Q: The target is ribosomal RNA large subunit methyltransferase E.

Target sequence: MTTPPRGPDGRPLKVRVKKSRGRTTSSQKWLQRQLNDPYVARAKREGWRSRAAFKLIEMDEKARLLKRGMRIVDLGAAPGGWSQVAAKKIGLEEGLGKIVAIDLLEIEPIPGVAFAQMDFLAPDAPERLIAMLGGQADLVMSDMAANATGHKKTDHLRIVGLVELAVEFARQVLAPGGTFLAKVIQGGMEATLLADLKRDFTQVRHVKPAASRADSAELYVLATGFRGEADRAETDDAGTDGTGTAEAQAPRDQ

Starting binder: MKIPYQVYFLLENDEINELFEIFLKEDKEILVKDMIDSGLFTLDQIKFLMELFFEKEKKLKEENQ

A model of the two together, with the target as the first chain:
Amino acid sequence: MTTPPRGPDGRPLKVRVKKSRGRTTSSQKWLQRQLNDPYVARAKREGWRSRAAFKLIEMDEKARLLKRGMRIVDLGAAPGGWSQVAAKKIGLEEGLGKIVAIDLLEIEPIPGVAFAQMDFLAPDAPERLIAMLGGQADLVMSDMAANATGHKKTDHLRIVGLVELAVEFARQVLAPGGTFLAKVIQGGMEATLLADLKRDFTQVRHVKPAASRADSAELYVLATGFRGEADRAETDDAGTDGTGTAEAQAPRDQ
Amino acid sequence: MKIPYQVYFLLENDEINELFEIFLKEDKEILVKDMIDSGLFTLDQIKFLMELFFEKEKKLKEENQ
Repeated sequence: MTTPPRGPDGRPLKVRVKKSRGRTTSSQKWLQRQLNDPYVARAKREGWRSRAAFKLIEMDEKARLLKRGMRIVDLGAAPGGWSQVAAKKIGLEEGLGKIVAIDLLEIEPIPGVAFAQMDFLAPDAPERLIAMLGGQADLVMSDMAANATGHKKTDHLRIVGLVELAVEFARQVLAPGGTFLAKVIQGGMEATLLADLKRDFTQVRHVKPAASRADSAELYVLATGFRGEADRAETDDAGTDGTGTAEAQAPRDQ
Repeated sequence: MKIPYQVYFLLENDEINELFEIFLKEDKEILVKDMIDSGLFTLDQIKFLMELFFEKEKKLKEENQ
């Protein structure tokens, strides 16, 4: 028997194996997956704070999300991987654009990024973010996740609630033509969110970057072409529709 | 709350949640030993994660009453 150790042979030694019925196996398998993650190794090699950086890089390559001089809000920014990517692409070190970032958690500072440790769910968070931003945003991006409760349905509902609040914030700050990007969980609820977003944005779609783990329910919603507050109000009133649906619609130049 | 930067470098929230599920179901002492033996985490990172998970477990028990 020239065995490699282990396979699930579970019998290297009589007593421990029977008692441990896969407990060691679960944690060891999980740890091994992390150790073998090529995006973790690449992030370390390239100086990104998080493997999540590659998700934004890939989405930007396909959709051209990041342009020099943009004004960006990063919700759920810690440890800062998305803000690092954005800072490079918009020319932040050259004094172009602006990045405002928040998280419940502290981060190591990123040069030029305006960061506040803040609970996005706090009633005054939108007002504080607007004050930090000092104008409209071209992109609101959110990689916020619910804190795990150990109960899968509860965690799903919390993610949905966070995205809905992020959309409300985006409506307040996005310039016409602006973009909203947010993490969601695949499970049917994202289709409802897409329909809601189509009222405010000219294009809405799902994105799953290759850097997302294949077995993850993680998905991103990308909404482009923000209609603006006045435009959105007229569209909502167009359910009553004297003005917005037919010829009488007043398309915006901007 | 201060979080060791290297924990975020290696783990996203989904992965933290998966590890928390393992924490809830496995022997905590065996999990800590496996984390140490793996070399994935420093001792400070392991301490932080265990404290985080203990607080989350406590809150979960209070909710389930």

A: All structures and binding changes here are a computer model's predictions, not measurements.

Q: The first candidate changes the binder's D to N at position 34. What happens?

A: D34, in helix 2, hydrogen-bonds to target S27. Predicted binding is about the same, so the start remains the incumbent. N34 bonds to target T25 and S27 and rests against Q28, suggesting the charge is dispensable.

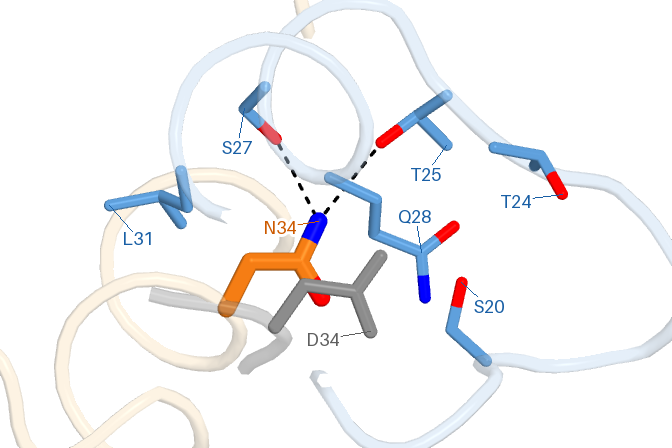
D to N at position 34, old side chain gray and new orange, with target residues including T25 and S27 in blue. The close-ups each come from a single predicted structure, whose polar contacts are dashed; the text goes by what most predictions agree on, which may be fewer bonds.

Q: What about F to D at position 9, D to H at 34 and K to Y at 56?

A: Loop residue F9 lies against target A43, K44, W48 and R49, D34 bonds to S27, and K56 grazes N147 through T149. Predicted binding is weaker. No reliable pose emerges, so the cause is unclear.

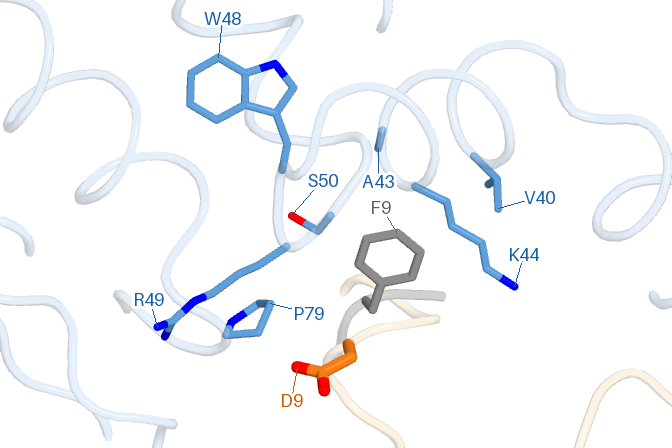
F to D at position 9, with target K44, W48 and R49.

Q: And Y to N at position 5?

A: This loop tyrosine leans on target R49. The candidate is more likely to bind, by the model, and becomes the incumbent. N5 only brushes target E108, so the benefit may be indirect: binder E26 gains a hydrogen bond to target S26.

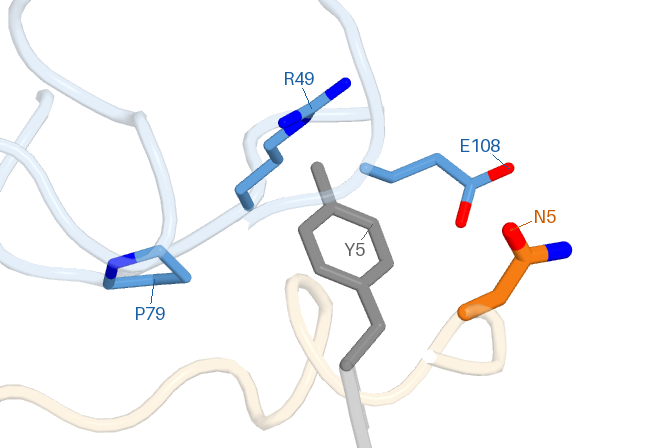
Y to N at position 5, with target R49, P79 and E108.

Q: How about Y to K at position 8, D to N at 34 and L to F at 40?

A: Y8 hydrogen-bonds to target R49, and D34 to T25, S27 and Q28. L40 sits against target L31, Q34 and L35. Predicted binding is stronger, and all three edits carry forward. K8 nears the like-charged target R49, N34 keeps the T25 and S27 bonds, and F40 retains leucine's partners. Its ring may cover them better, but no edit is isolated.

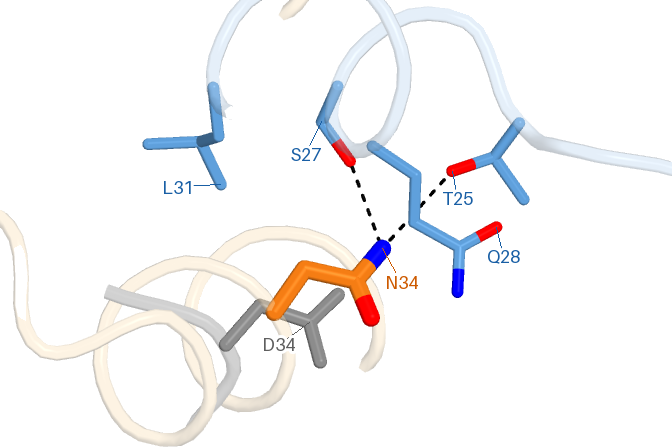
D to N at position 34, with target T25, S27 and Q28.

Q: What does L to D at position 19 do?

A: L19, in helix 1, packs against target W30. Predicted binding is far weaker, and the binder cannot be placed with confidence. Burying a carboxylate against that ring probably costs hydration as well as a hydrophobic contact.

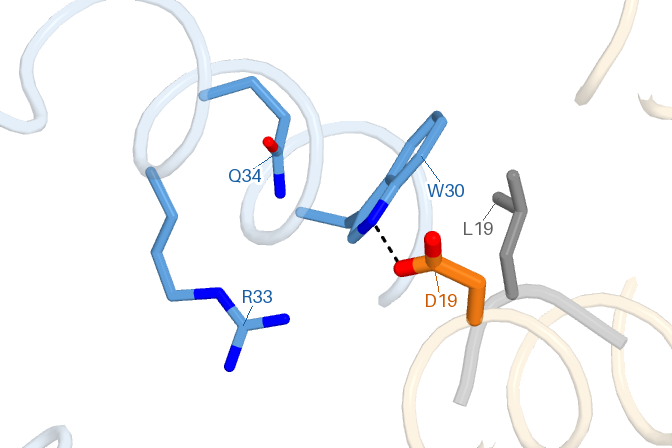
L to D at position 19, with target W30, R33 and Q34.

Q: And Q to V at position 6, E to T at 26 and F to Y at 40?

A: Q6 has no steady partner, E26 hydrogen-bonds to target S27, and F40 covers L31, Q34 and L35. By the model, this candidate is less likely to bind. Y40 keeps those partners, while V6 and T26 merely skim target E106 and S26, respectively. Threonine may be too short to replace the glutamate's bonds.

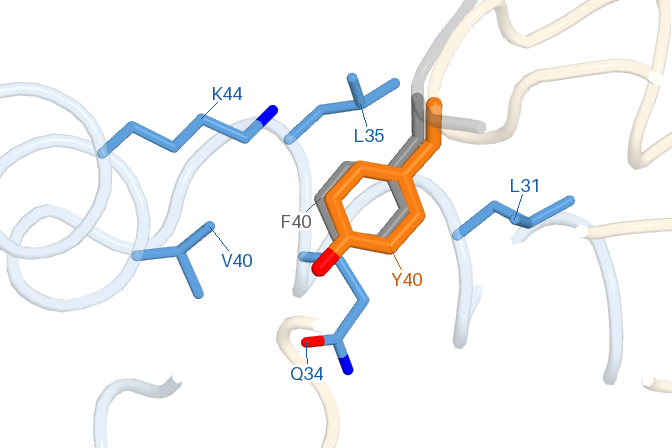
F to Y at position 40, with target L31, Q34 and L35.

Q: What of L to V at position 10, N to S at 17 and I to F at 22?

A: L10 touches target K44, N17 bonds to the A146 backbone, and I22 nestles against S26, S27 and W30. Predicted binding is much weaker. F22 keeps those neighbours, but V10 and S17 hardly reach the target, and binder F41 loses target W30. Shortened side chains and disturbed packing could both contribute.

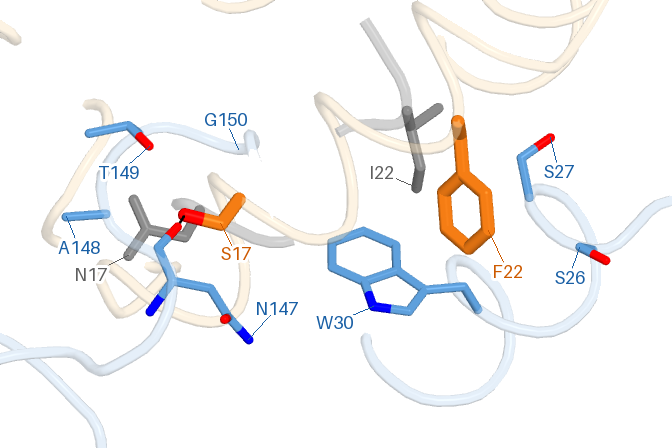
I to F at position 22 and N to S at 17, with target S27, W30 and A148.

Q: Next, L to Y at position 10, N to K at 17 and S to W at 38?

A: L10 meets target K44, N17 meets A146 and A148, and S38 sits against L31. The model makes this candidate far less likely to bind and finds no trustworthy pose. Tryptophan might crowd the target helix, though the edits cannot be separated.

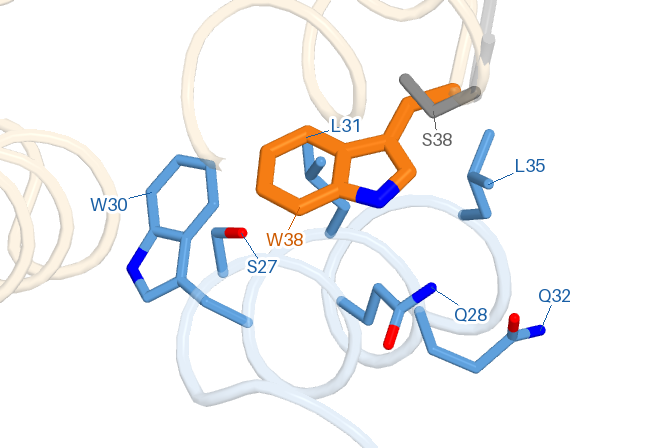
S to W at position 38, overlaid on the incumbent's pose, with target Q28, L31 and L35.

Q: How does E to W at position 12 fare?

A: Loop residue E12 forms salt bridges with target R51 and K55, close to the acidic D143 and E218. Predicted binding is weaker. W12 only grazes target S50 and A52; a bulky ring seems ill suited to these charged surroundings.

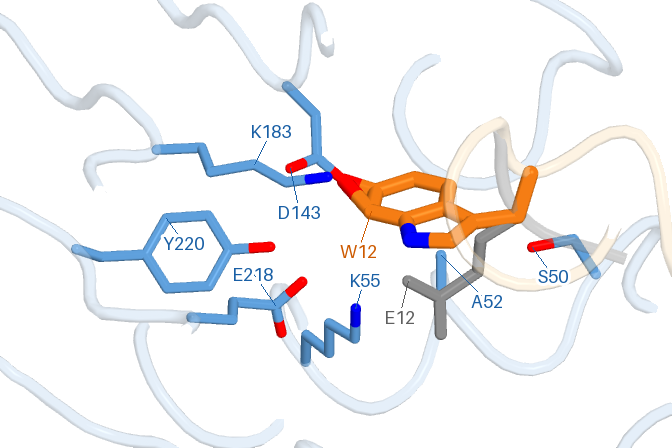
E to W at position 12, with target A52, K55 and D143.

Q: And K to F at position 56?

A: K56, in helix 3, lightly touches target N147 and A148. Binding is less likely, by the model. F56 just reaches target L105, and binder E18 loses its bond to target W30. The ring apparently finds little to bury itself against.

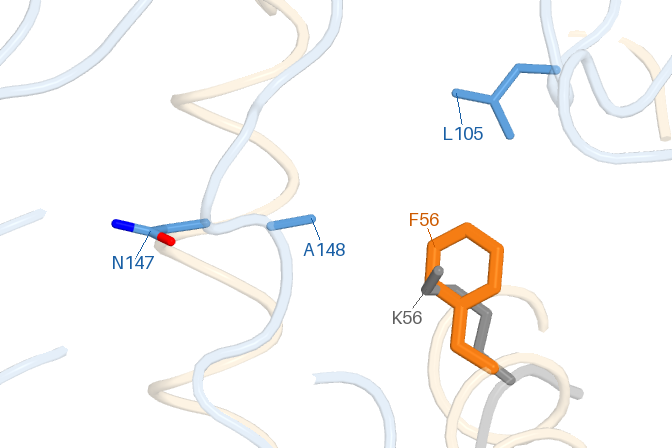
K to F at position 56, with target L105, N147 and A148.

Q: What about N to M at position 34?

A: N34 hydrogen-bonds to target T25 and S27. Predicted binding becomes far weaker. Methionine contacts target V17, S27, Q28 and L31 but makes neither bond, suggesting that packing cannot replace polar pairing here.

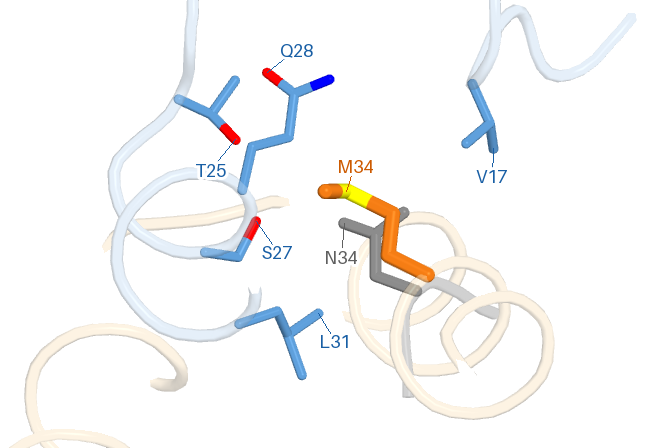
N to M at position 34, with target V17, T25 and S27.

Q: And E to D at position 12?

A: E12 bridges to target R51 and K55, near D143 and E218. Predicted binding is stronger, making this the incumbent. D12 rests on target A52, without the bridges and still near D143. The shorter acid may ease repulsion from target E218, but the contacts don't fully explain the gain.

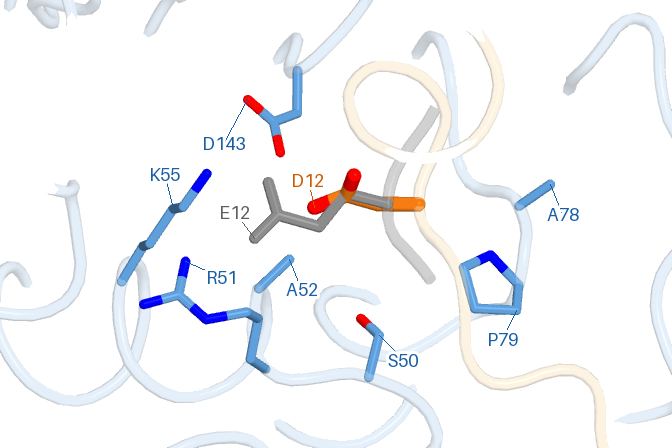
E to D at position 12, with target R51, A52 and K55.

Q: What follows from K to F at position 8, E to D at 18 and N to W at 34?

A: K8 brushes target E108, E18 bonds to W30 and pairs with R33, and N34 bonds to T25 and S27. This candidate is much less likely to bind, by the model. The pose shifts: F8 makes only glancing contacts, D18 pairs with target R33 and R213, and W34 lies on S27, W30 and L31. The hydrogen bonds lost at binder positions 18 and 34 plausibly matter.

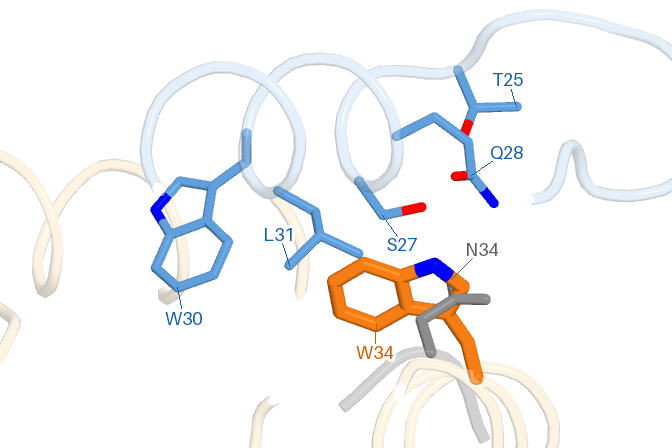
N to W at position 34, with target S27, W30 and L31.

Q: What about K to Y at position 8 alone?

A: K8 makes only light contact with target E108. Predicted binding is weaker. Y8 finds no lasting partner, and binder L52 loses target L105, which may contribute.

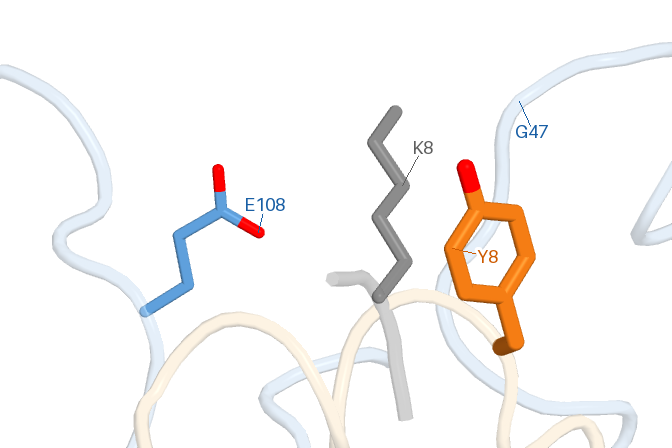
K to Y at position 8, with target G47 and E108.

Q: And L to F at position 10, with E to W at both 15 and 18?

A: L10 skims target R49, S50 and P79, E15 touches R51, and E18 engages W30 and R33. Predicted binding is far weaker. F10 meets target V40 and K44, and both tryptophans lie against W30, R33 and R213. Lost polar contacts may outweigh this packing, including those of E18 and binder D14's salt bridge to target K183.

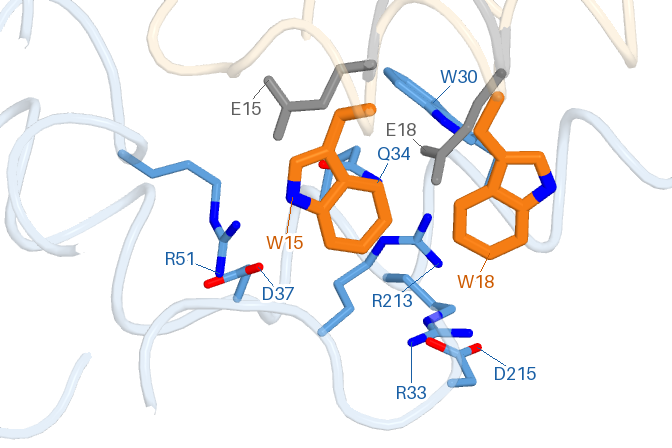
E to W at positions 15 and 18, with target W30, R33 and R213.

Q: How about K to Y at position 8, L to Y at 10 and K to R at 56?

A: All three touch the target only lightly: K8 at E108, L10 at R49, S50 and P79, and K56 at N147. The candidate is more likely to bind, by the model, and takes over as incumbent. Y8 settles against target I107 and E108, Y10 lies on R49 and hydrogen-bonds to E108, and R56 bonds to N147. Since Y8 alone is unfavorable, the gain probably comes from the other edits or the combination.

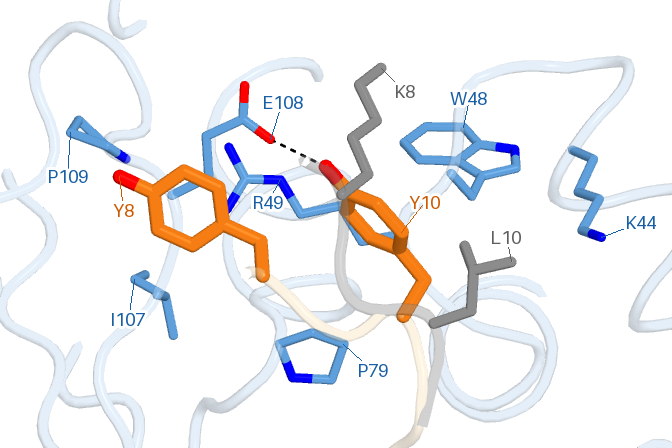
L to Y at position 10 and K to Y at 8, with target R49, I107 and E108.

Q: And E to D at position 15?

A: E15 hydrogen-bonds to target Q34 and pairs with R213. Predicted binding is essentially unchanged, so the incumbent stays. D15 bridges to target R33 and R213 and makes a backbone hydrogen bond with W30, while binder Y10 loses its bond to target E108. These changes may cancel.

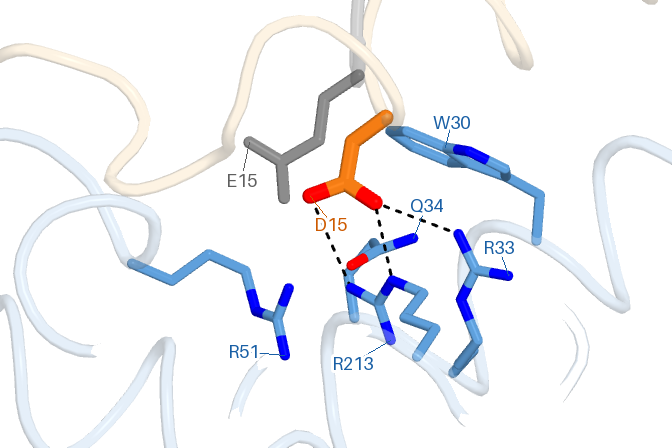
E to D at position 15, with target W30, R33 and R213.

Q: Which design is best overall?

A: The incumbent, whose predicted binding is far stronger than the start's. It carries N5, Y10, D12, N34, F40 and R56, with position 8 back at tyrosine.

Final binder: MKIPNQVYFYLDNDEINELFEIFLKEDKEILVKNMIDSGFFTLDQIKFLMELFFEREKKLKEENQ

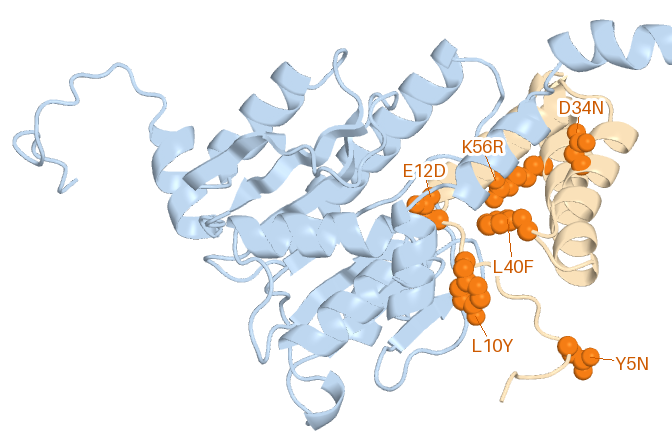
The final complex, target pale blue and binder pale orange, with side chains that differ from the start as orange spheres.

Q: What does this target want from a binder?

A: The predictions favor hydrophobic cover for the target helix bearing W30, L31 and L35, supplied by binder L19, I22, F40 and F41. Around it they favor polar partners: asparagine or aspartate at 34 for target T25 and S27, glutamate at 26 for S27, and acids at 15 and 18 for R213 and R33. Elsewhere they prefer asparagine over tyrosine at 5, a short acid at 12, and Y8, Y10 and R56 as a set.

They disfavor an acid at 19, methionine at 34, and aromatic rings at 12 or 56. Added bulk at 15, 18, 22 or 38 also looks risky, though that evidence comes only from combined edits.